A single aspartate, projecting from a helix beside a patch of strands and loops, marked the site on TsaE, a tRNA threonylcarbamoyladenosine biosynthesis protein from a Thermoleophilia bacterium. The binder was a nanobody, numbered here sequentially along its chain. All structures and binding outcomes were computed, and none was measured.

Target sequence: MDAAHGSMTLRTLDETAMLGRALAEVLARGDLVLLRGEVGAGKTTLVRAVARGLGIADPIVSPTYLLAQRYQGRHPLLHIDAYRLSGADDEELGLLLDDAPDAVTMVEWPDALSAGLPPAQMAITIEILDSRERLLRFTSRPSRLTDLERHLGDLRDRYVHAAAERGGDT

Starting nanobody: QVQLQESGGGLVQPGGSLRLSCAASGDVDNIYRIGWYRQSPGKQRELVATITSSGRKKHVYSVKGRFTISRENAKNAWYLQMNSLKPEDTGVYYCHAITELAEQSWGQGTQVTVSS

Backbone model:
Amino acid sequence: MDAAHGSMTLRTLDETAMLGRALAEVLARGDLVLLRGEVGAGKTTLVRAVARGLGIADPIVSPTYLLAQRYQGRHPLLHIDAYRLSGADDEELGLLLDDAPDAVTMVEWPDALSAGLPPAQMAITIEILDSRERLLRFTSRPSRLTDLERHLGDLRDRYVHAAAERGGDT
Amino acid sequence: QVQLQESGGGLVQPGGSLRLSCAASGDVDNIYRIGWYRQSPGKQRELVATITSSGRKKHVYSVKGRFTISRENAKNAWYLQMNSLKPEDTGVYYCHAITELAEQSWGQGTQVTVSS
């Protein structure tokens, strides 16, 4: 599977909201998006931003005792927080993922799952640089990342498309 | 896609040591996590240790203090140093890779036998 890479920095909630709108334009039903980062990095904040871009008005909160929450918008959004799975029940997870292919699925803490996830469309890693600034790294199928770049609007200045495919060849 | 090849298994007496190696080829730049798993006779395959691309290591309780996972990025190789081996450590040890997009790859496995 080919993958493309990109990165950008964000400093404000408005910028996160802009990114969320861009993602909402390029993500499609059936897409699985993996969100990685430390506690407090902004994973749930990014989920909220995407949800707003999908026209979802409901409050987006981390599922405290539930594995997942489903929301209705331009695409349905399935929000999974795998951190609380603690030795993941593979059957429960399989039912959530198999039963909701007609959604944009965003999974926080995907590496807590012992069961194999299906291949993802995109993975986003959020690194804390300081109290305000975050570095987001994207790994994605190439067409989806190209589409994201086109929808970034004013954020495009902050986006760096990595030449990882050409490889350490430069 | 990532291909994995294990080596270093063998027969060892209790209290002995072995070093397992995992060599990766193919799309190695997208590896997010390498893990060692083992399967004892009559049991399910179980996690032993993991190391992420950022260098974060985790070891399961039963091997903590005895086994150490490590990486040598310049050679696309990972290791499991196993010290103070016990008969219950006997099994087939598998190298496992997960990419950034959750694709998984498994090695063929290498046999470790701890017997007096």
């Amino acid at each position: 599977m080919d993958a493309a890479h990109g990165s950008m920095t964000l400093r404000t909630l408005d910028e996160t909201a802009m990114l969320g709108r861009a993602l909402a334009e390029v993500l499609a039903r059936g897409d699985l998006v993996l969100l990685r980062g430390e506690v407090g990095a902004g994973k749930t904040t990014l989920v909220r931003a995407v949800a707003r871009g999908l026209g979802i008005a409901d409050p987006i909160v981390s599922p405290t005792y539930l594995l997942a929450q489903r929301y209705q918008g331009r695409h349905p959004l399935l929000h999974i927080d795998a951190y609380r799975l603690s030795g993941a029940d593979d059957e429960e997870l399989g039912l959530l993922l198999d039963d909701a292919p007609d959604a944009v699925t965003m999974v926080e803490w995907p590496d807590a799952l012992s069961a194999g996830l299906p291949p993802a469309q995109m993975a986003i890693t959020i690194e804390i640089l300081d109290s305000r600034e975050r570095l987001l790294r994207f790994t994605s199928r190439p067409s989806r990342l190209t589409d994201l770049e086109r929808h970034l609007g004013d954020l495009r200045d902050r986006y760096v498309h990595a030449a990882a495919e050409r490889g350490g060849d430069t | 896609q990532v291909q994995l090849q294990e080596s270093g298994g063998g027969l060892v007496q209790p209290g002995g040591s072995l070093r397992l190696s995992c060599a990766a080829s193919g799309d190695v730049d997208n590896i997010y996590r390498i893990g060692w798993y083992r399967q004892s006779p009559g049991k399910q395959r179980e996690l032993v240790a993991t190391i992420t691309s950022s260098g974060r290591k985790k070891h399961v309780y039963s091997v903590k203090g005895r086994f150490t996972i490590s990486r040598e990025n310049a050679k696309n190789a990972w290791y499991l140093q196993m010290n103070s081996l016990k008969p219950e450590d006997t099994g087939v040890y598998y190298c496992h890779a997960i990419t950034e997009l959750a694709e998984q790859s498994w090695g063929q496995g290498t046999q470790v036998t701890v017997s007096s």

Each round made substitutions in the incumbent, the best design so far. At the outset, the nanobody's CDR1 loop met that aspartate, Asp111, through Tyr32 and Arg33, while its CDR3 loop lay against the target's strands.

Round 1 combined R33D and L101F. Arg33 had hydrogen-bonded to the backbone of target Asp111. Leu101 had made a backbone hydrogen bond with target Ala120 and packed against Ala120, Met122, Ala123, Thr139 and Ser140. The short version for this pair: likely worse binding. No reliable pose emerged. An acid near Asp111 or a bulky ring in the leucine's place could each have been responsible.

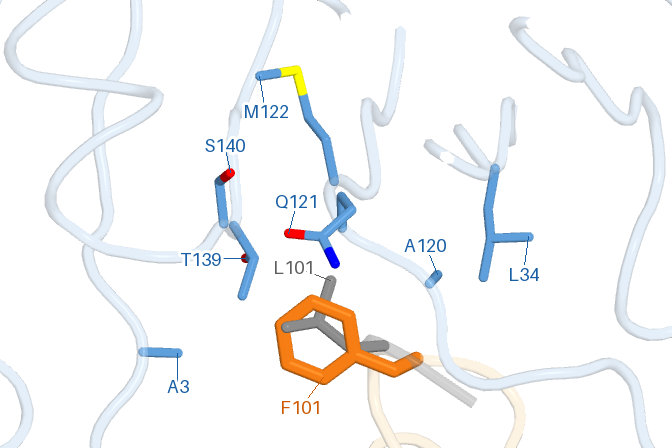
L101F beside target Leu34, Ala120, Met122 and Thr139, with the old side chain gray, the new one orange and target residues blue. These views use one predicted model apiece and draw its polar contacts as dashes; only those that persist from model to model count as bonds in the text.

Round 2 tried E100S in CDR3, where the backbone of Glu100 had hydrogen-bonded to target Arg36. The predicted affinity trailed the incumbent's, and the complex could not be modelled with confidence. Serine keeps the same backbone, so the loss may have involved glutamate's negative charge near the arginine.

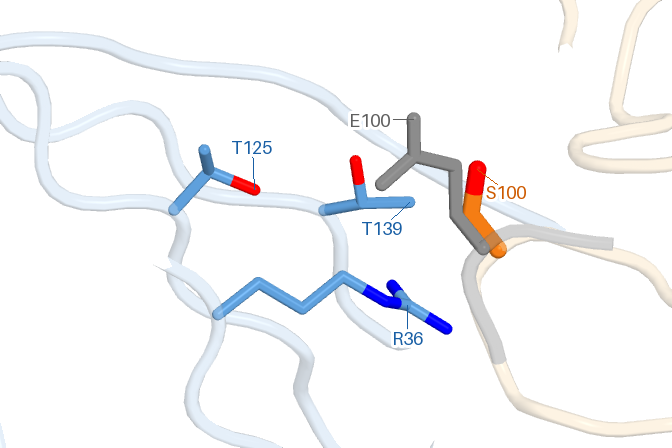
E100S with target Arg36, Thr125 and Thr139.

Round 3 made E103D, shortening a CDR3 glutamate that had rested against target Met1 and Pro119. The variant was expected to be better able to bind, and it became the incumbent. Asp103 formed a salt bridge with target Arg141, and the nanobody's Leu101 gained packing against the same arginine. The charge was unchanged, so the shorter side chain probably placed it more suitably.

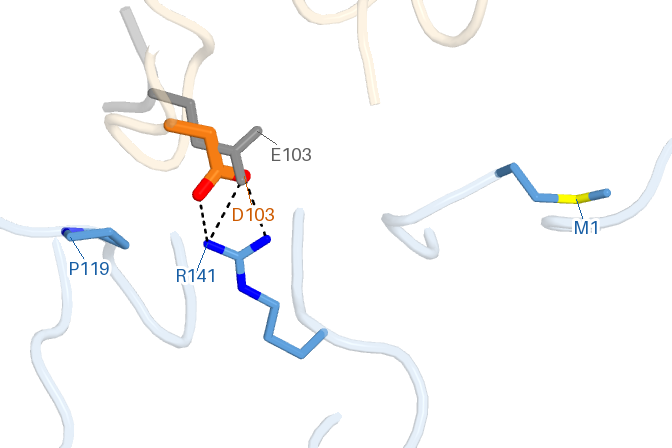
E103D with target Met1, Pro119 and Arg141.

Round 4 tested R33M on an arginine that by then only grazed target Ser114. The verdict was likely much better binding, and the substitution was kept. Met33 packed against target Asp111, and the nanobody's His96 gained contact with target Ala115. A flexible, uncharged side chain seemed to fit here better than a large charged one, which is costly to bury without a well-placed partner.

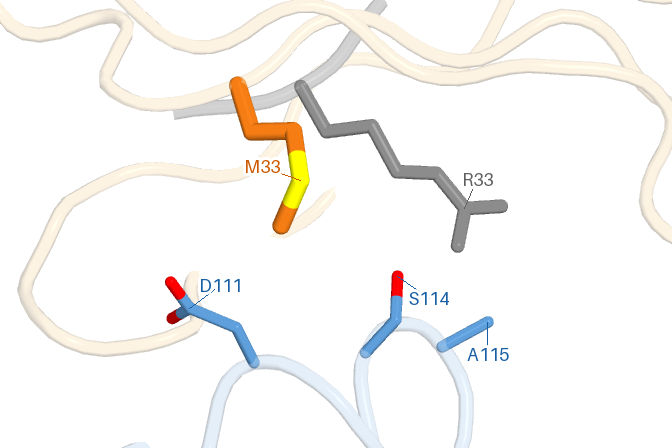
R33M with target Asp111, Ser114 and Ala115.

Round 5 introduced L101S. Leu101 still held its backbone bond to target Ala120 and nestled among Ala120, Met122, Ala123, Thr139, Ser140 and Arg141. The computed affinity fell far below the incumbent's, with no dependable pose. A small polar serine presumably could not fill the space that leucine had occupied.

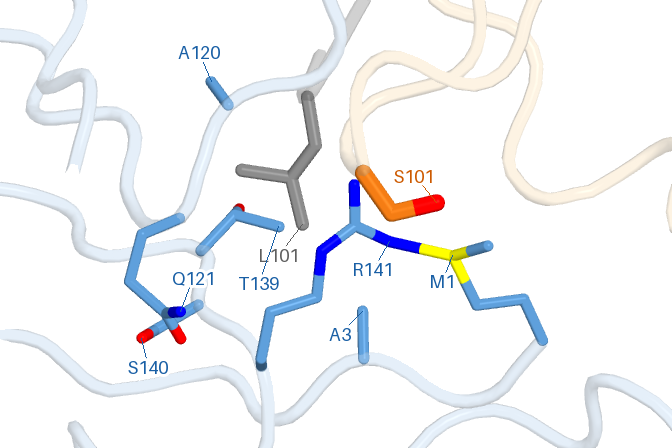
L101S laid onto the earlier design's pose, near target Ala120, Thr139, Ser140 and Arg141.

Round 6 paired N30D in CDR1 with K58N in CDR2. Asn30 had only brushed target Met1, and Lys58 had been just within reach of target Ser86. The pair was predicted to leave the nanobody better able to bind, and both were carried forward. Asp30 remained marginal and Asn58 had no lasting contact. Elsewhere, Met33 packed against target Ser114, and framework Tyr37 hydrogen-bonded to the backbone of target Ala115. The nanobody may have settled slightly differently, but neither substitution could be credited alone.

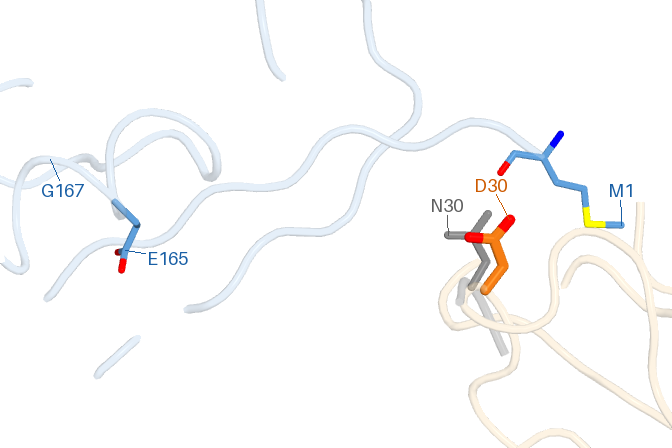
N30D with target Met1, Glu165 and Gly167.

Round 7 combined L101A and D103P. Leu101 had occupied its niche beside target Ala120, while Asp103 had touched target Met1 and paired with Arg141. The short version: likely much worse binding. No trustworthy pose was found. Alanine removed most of a hydrophobic side chain, and proline removed a charge while constraining the loop, so either could have done the damage.

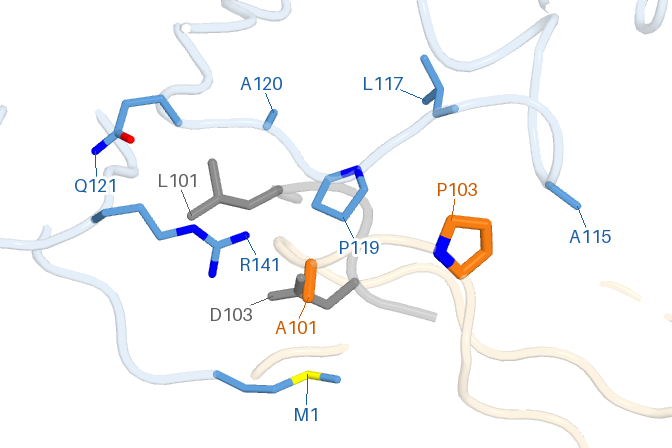
L101A and D103P laid onto the earlier design's pose, near target Met1, Pro119, Ala120 and Arg141.

Round 8 brought S54G together with D103Y. Ser54 in CDR2 had made no consistent contact, whereas Asp103 had held the salt bridge to target Arg141. The modelled affinity was lower than the incumbent's. Gly54 likewise made no stable contact. Tyr103 packed against target Met1 and Pro119 and hydrogen-bonded to Arg141, but Leu101 lost its packing on that arginine. A neutral hydrogen bond was plausibly a poor exchange for a charge pair, although the glycine may have contributed.

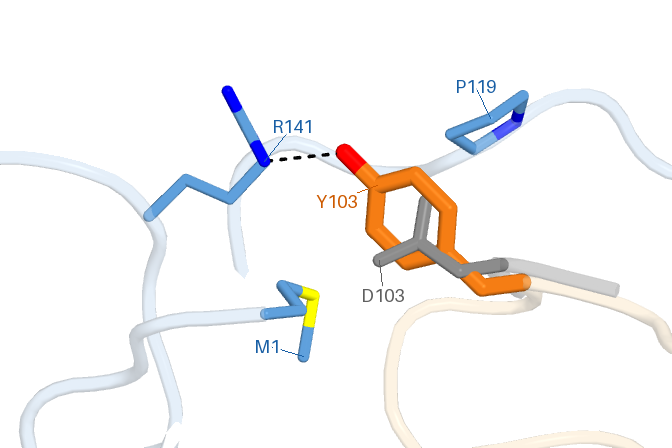
D103Y with target Met1, Pro119 and Arg141.

Round 9 tested M33E with A102G. Met33 had lain against target Ser114, and Ala102 in CDR3 against target Leu117. The variant was expected to be far less able to bind, and its placement was uncertain. Glutamate may have been repelled by target Asp111, while glycine gave up a methyl group and could have loosened the loop. Their effects were not separated.

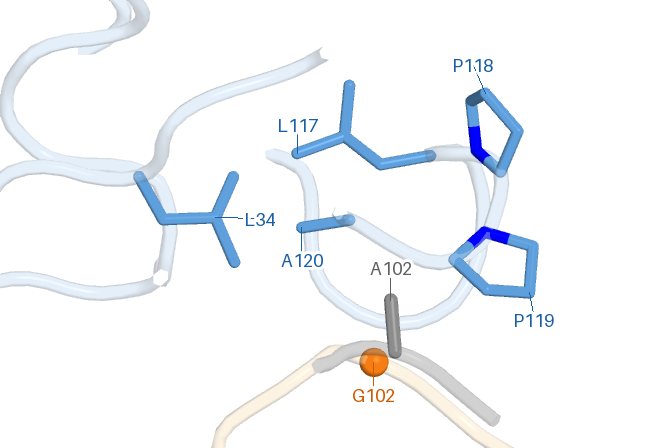
A102G with target Leu34, Leu117, Pro118, Pro119 and Ala120.

Round 10 made V28T at a CDR1 valine with no persistent target contact. The forecast was weaker binding. Thr28 did not engage the target either. Asp30 gained a hydrogen bond to target His5, and Ile98 packed against target Ser114 and Ala115, but Tyr37 lost its hydrogen bonds to both and its packing on Ala115. That loss may have outweighed the gains, though the contacts did not reveal how threonine caused it.

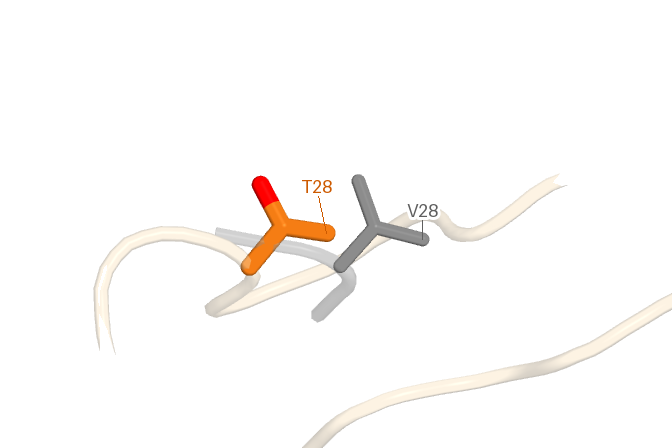
V28T, with no target residue close enough to be drawn.

Round 11 tried Q104I in CDR3. Gln104 had hydrogen-bonded to the backbone of target Ala115 and Leu117 and packed against Ala115. The predicted affinity lagged far behind the incumbent's, and no convincing pose remained. Isoleucine has no side-chain amide, so it probably left those backbone groups without a partner.

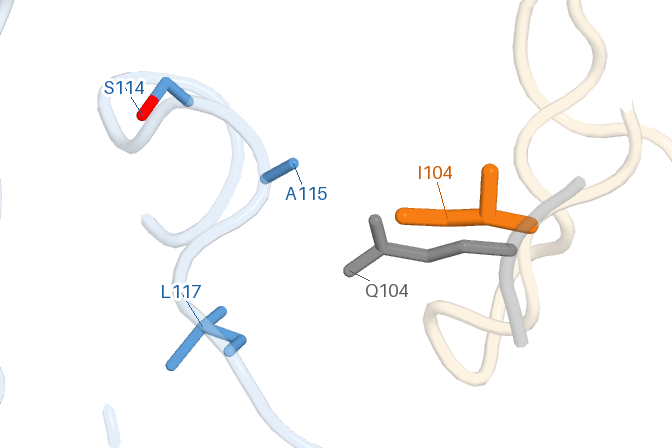
Q104I with target Ser114, Ala115 and Leu117.

Round 12 introduced D30S, replacing an aspartate that had only skimmed target Met1. The nanobody was predicted to be much less able to bind. Ser30 made no regular contact, and the nanobody's Asp27 came close to the like-charged target Asp2. Ile98 gained packing on target Ala115, while Tyr37 again lost its hold on Ser114 and Ala115. The penalty therefore seemed indirect, perhaps arising from a shift in CDR1.

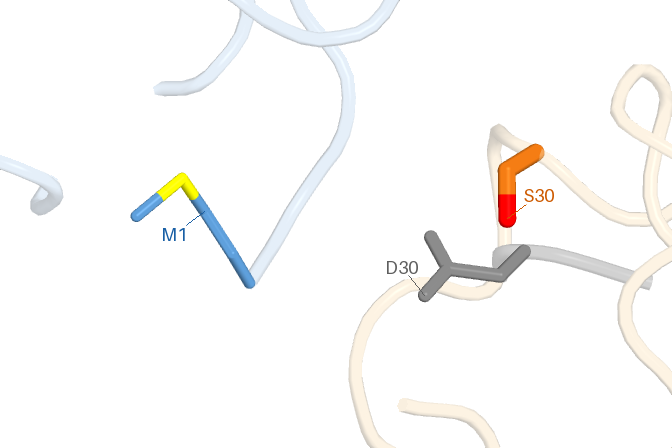
D30S with target Met1.

Round 13 combined D30N, restoring the original asparagine, with I98T in CDR3. Asp30 had lightly touched target Met1, and Ile98 had grazed target Ser114. The short version: likely better binding, and this variant became the incumbent. Asn30 lay at the fringe of target Glu165, Gly167 and Gly168, Thr98 had no firm contact, and Ala102 lost its packing on target Leu117. These contacts did not explain the gain, and neither substitution was isolated.

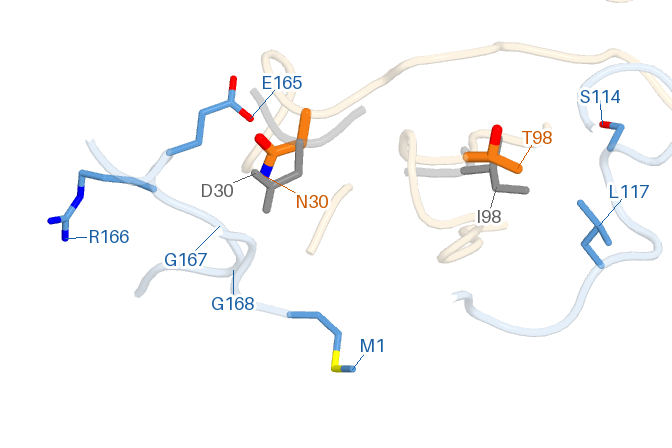
D30N and I98T with target Met1, Ser114, Leu117, Glu165 and Gly167.

Round 14 revisited L101S in the new incumbent, where Leu101 had retained its backbone bond to target Ala120 and all its packing. The computed affinity dropped far short of the incumbent's, again without a credible pose. The changes elsewhere had apparently not relieved the dependence on leucine.

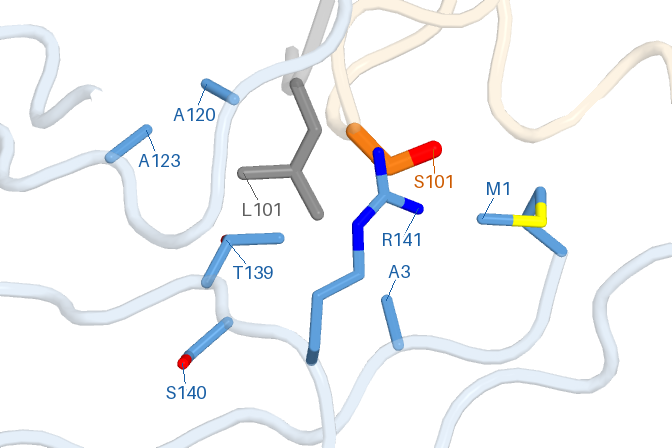
L101S laid onto the earlier design's pose, near target Ala120, Ala123, Thr139 and Arg141.

Round 15 paired L101Q with A102F. Leu101 had filled the same niche, and Ala102 had been in faint contact with target Leu34, Leu117, Pro118 and Pro119. The variant was expected to be far less able to bind and could not be placed reliably. Glutamine put a polar amide where leucine had packed, and phenylalanine may have crowded its neighbours. Either could account for the result.

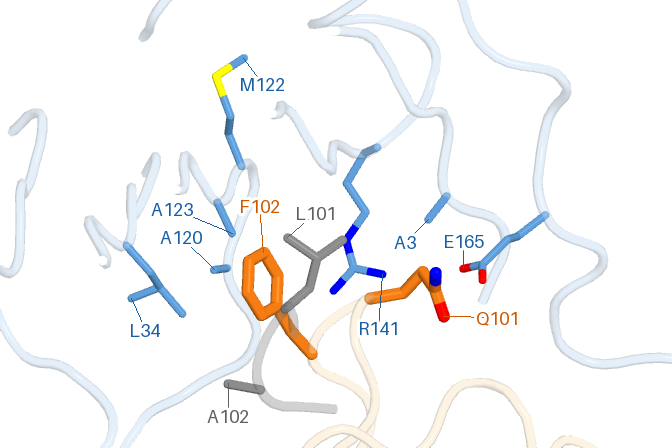
L101Q and A102F laid onto the earlier design's pose, near target Leu34, Ala120, Met122 and Ala123.

The best design overall came from round 13 and carried R33M, K58N, I98T and E103D. It had a confidently modelled interface and was predicted to bind far better than the starting nanobody.

Final sequence: QVQLQESGGGLVQPGGSLRLSCAASGDVDNIYMIGWYRQSPGKQRELVATITSSGRKNHVYSVKGRFTISRENAKNAWYLQMNSLKPEDTGVYYCHATTELADQSWGQGTQVTVSS

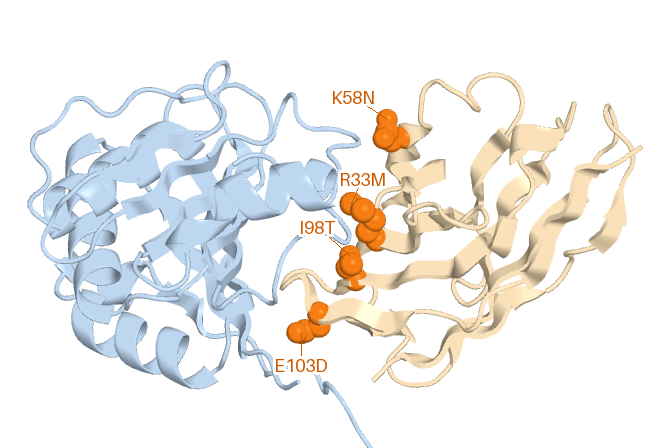
The final complex, with the target pale blue, the nanobody pale orange and side chains that differ from the start as orange spheres.

For this target, the predictions favored a CDR3 with leucine at 101, packed between target Ala120 and the strands bearing Met122 and Thr139. They favored a short acid at 103 to pair with target Arg141, glutamine at 104 to bond with the backbone of target Ala115 and Leu117, and glutamate over serine at 100, near target Arg36. In CDR1, they favored uncharged methionine at 33 against target Asp111 and Ser114, alongside Tyr32, which bonded to target Arg36 and Asp111. Framework Tyr37 appeared worth keeping engaged with target Ser114 and Ala115.

The clearest substitutions to avoid, by prediction, were serine at 101 or 30 and isoleucine at 104, followed by serine at 100 and threonine at 28. Acids at 33, other replacements at 101, glycine or phenylalanine at 102, and proline or tyrosine at 103 were also disfavored, but only ever in combination with another change.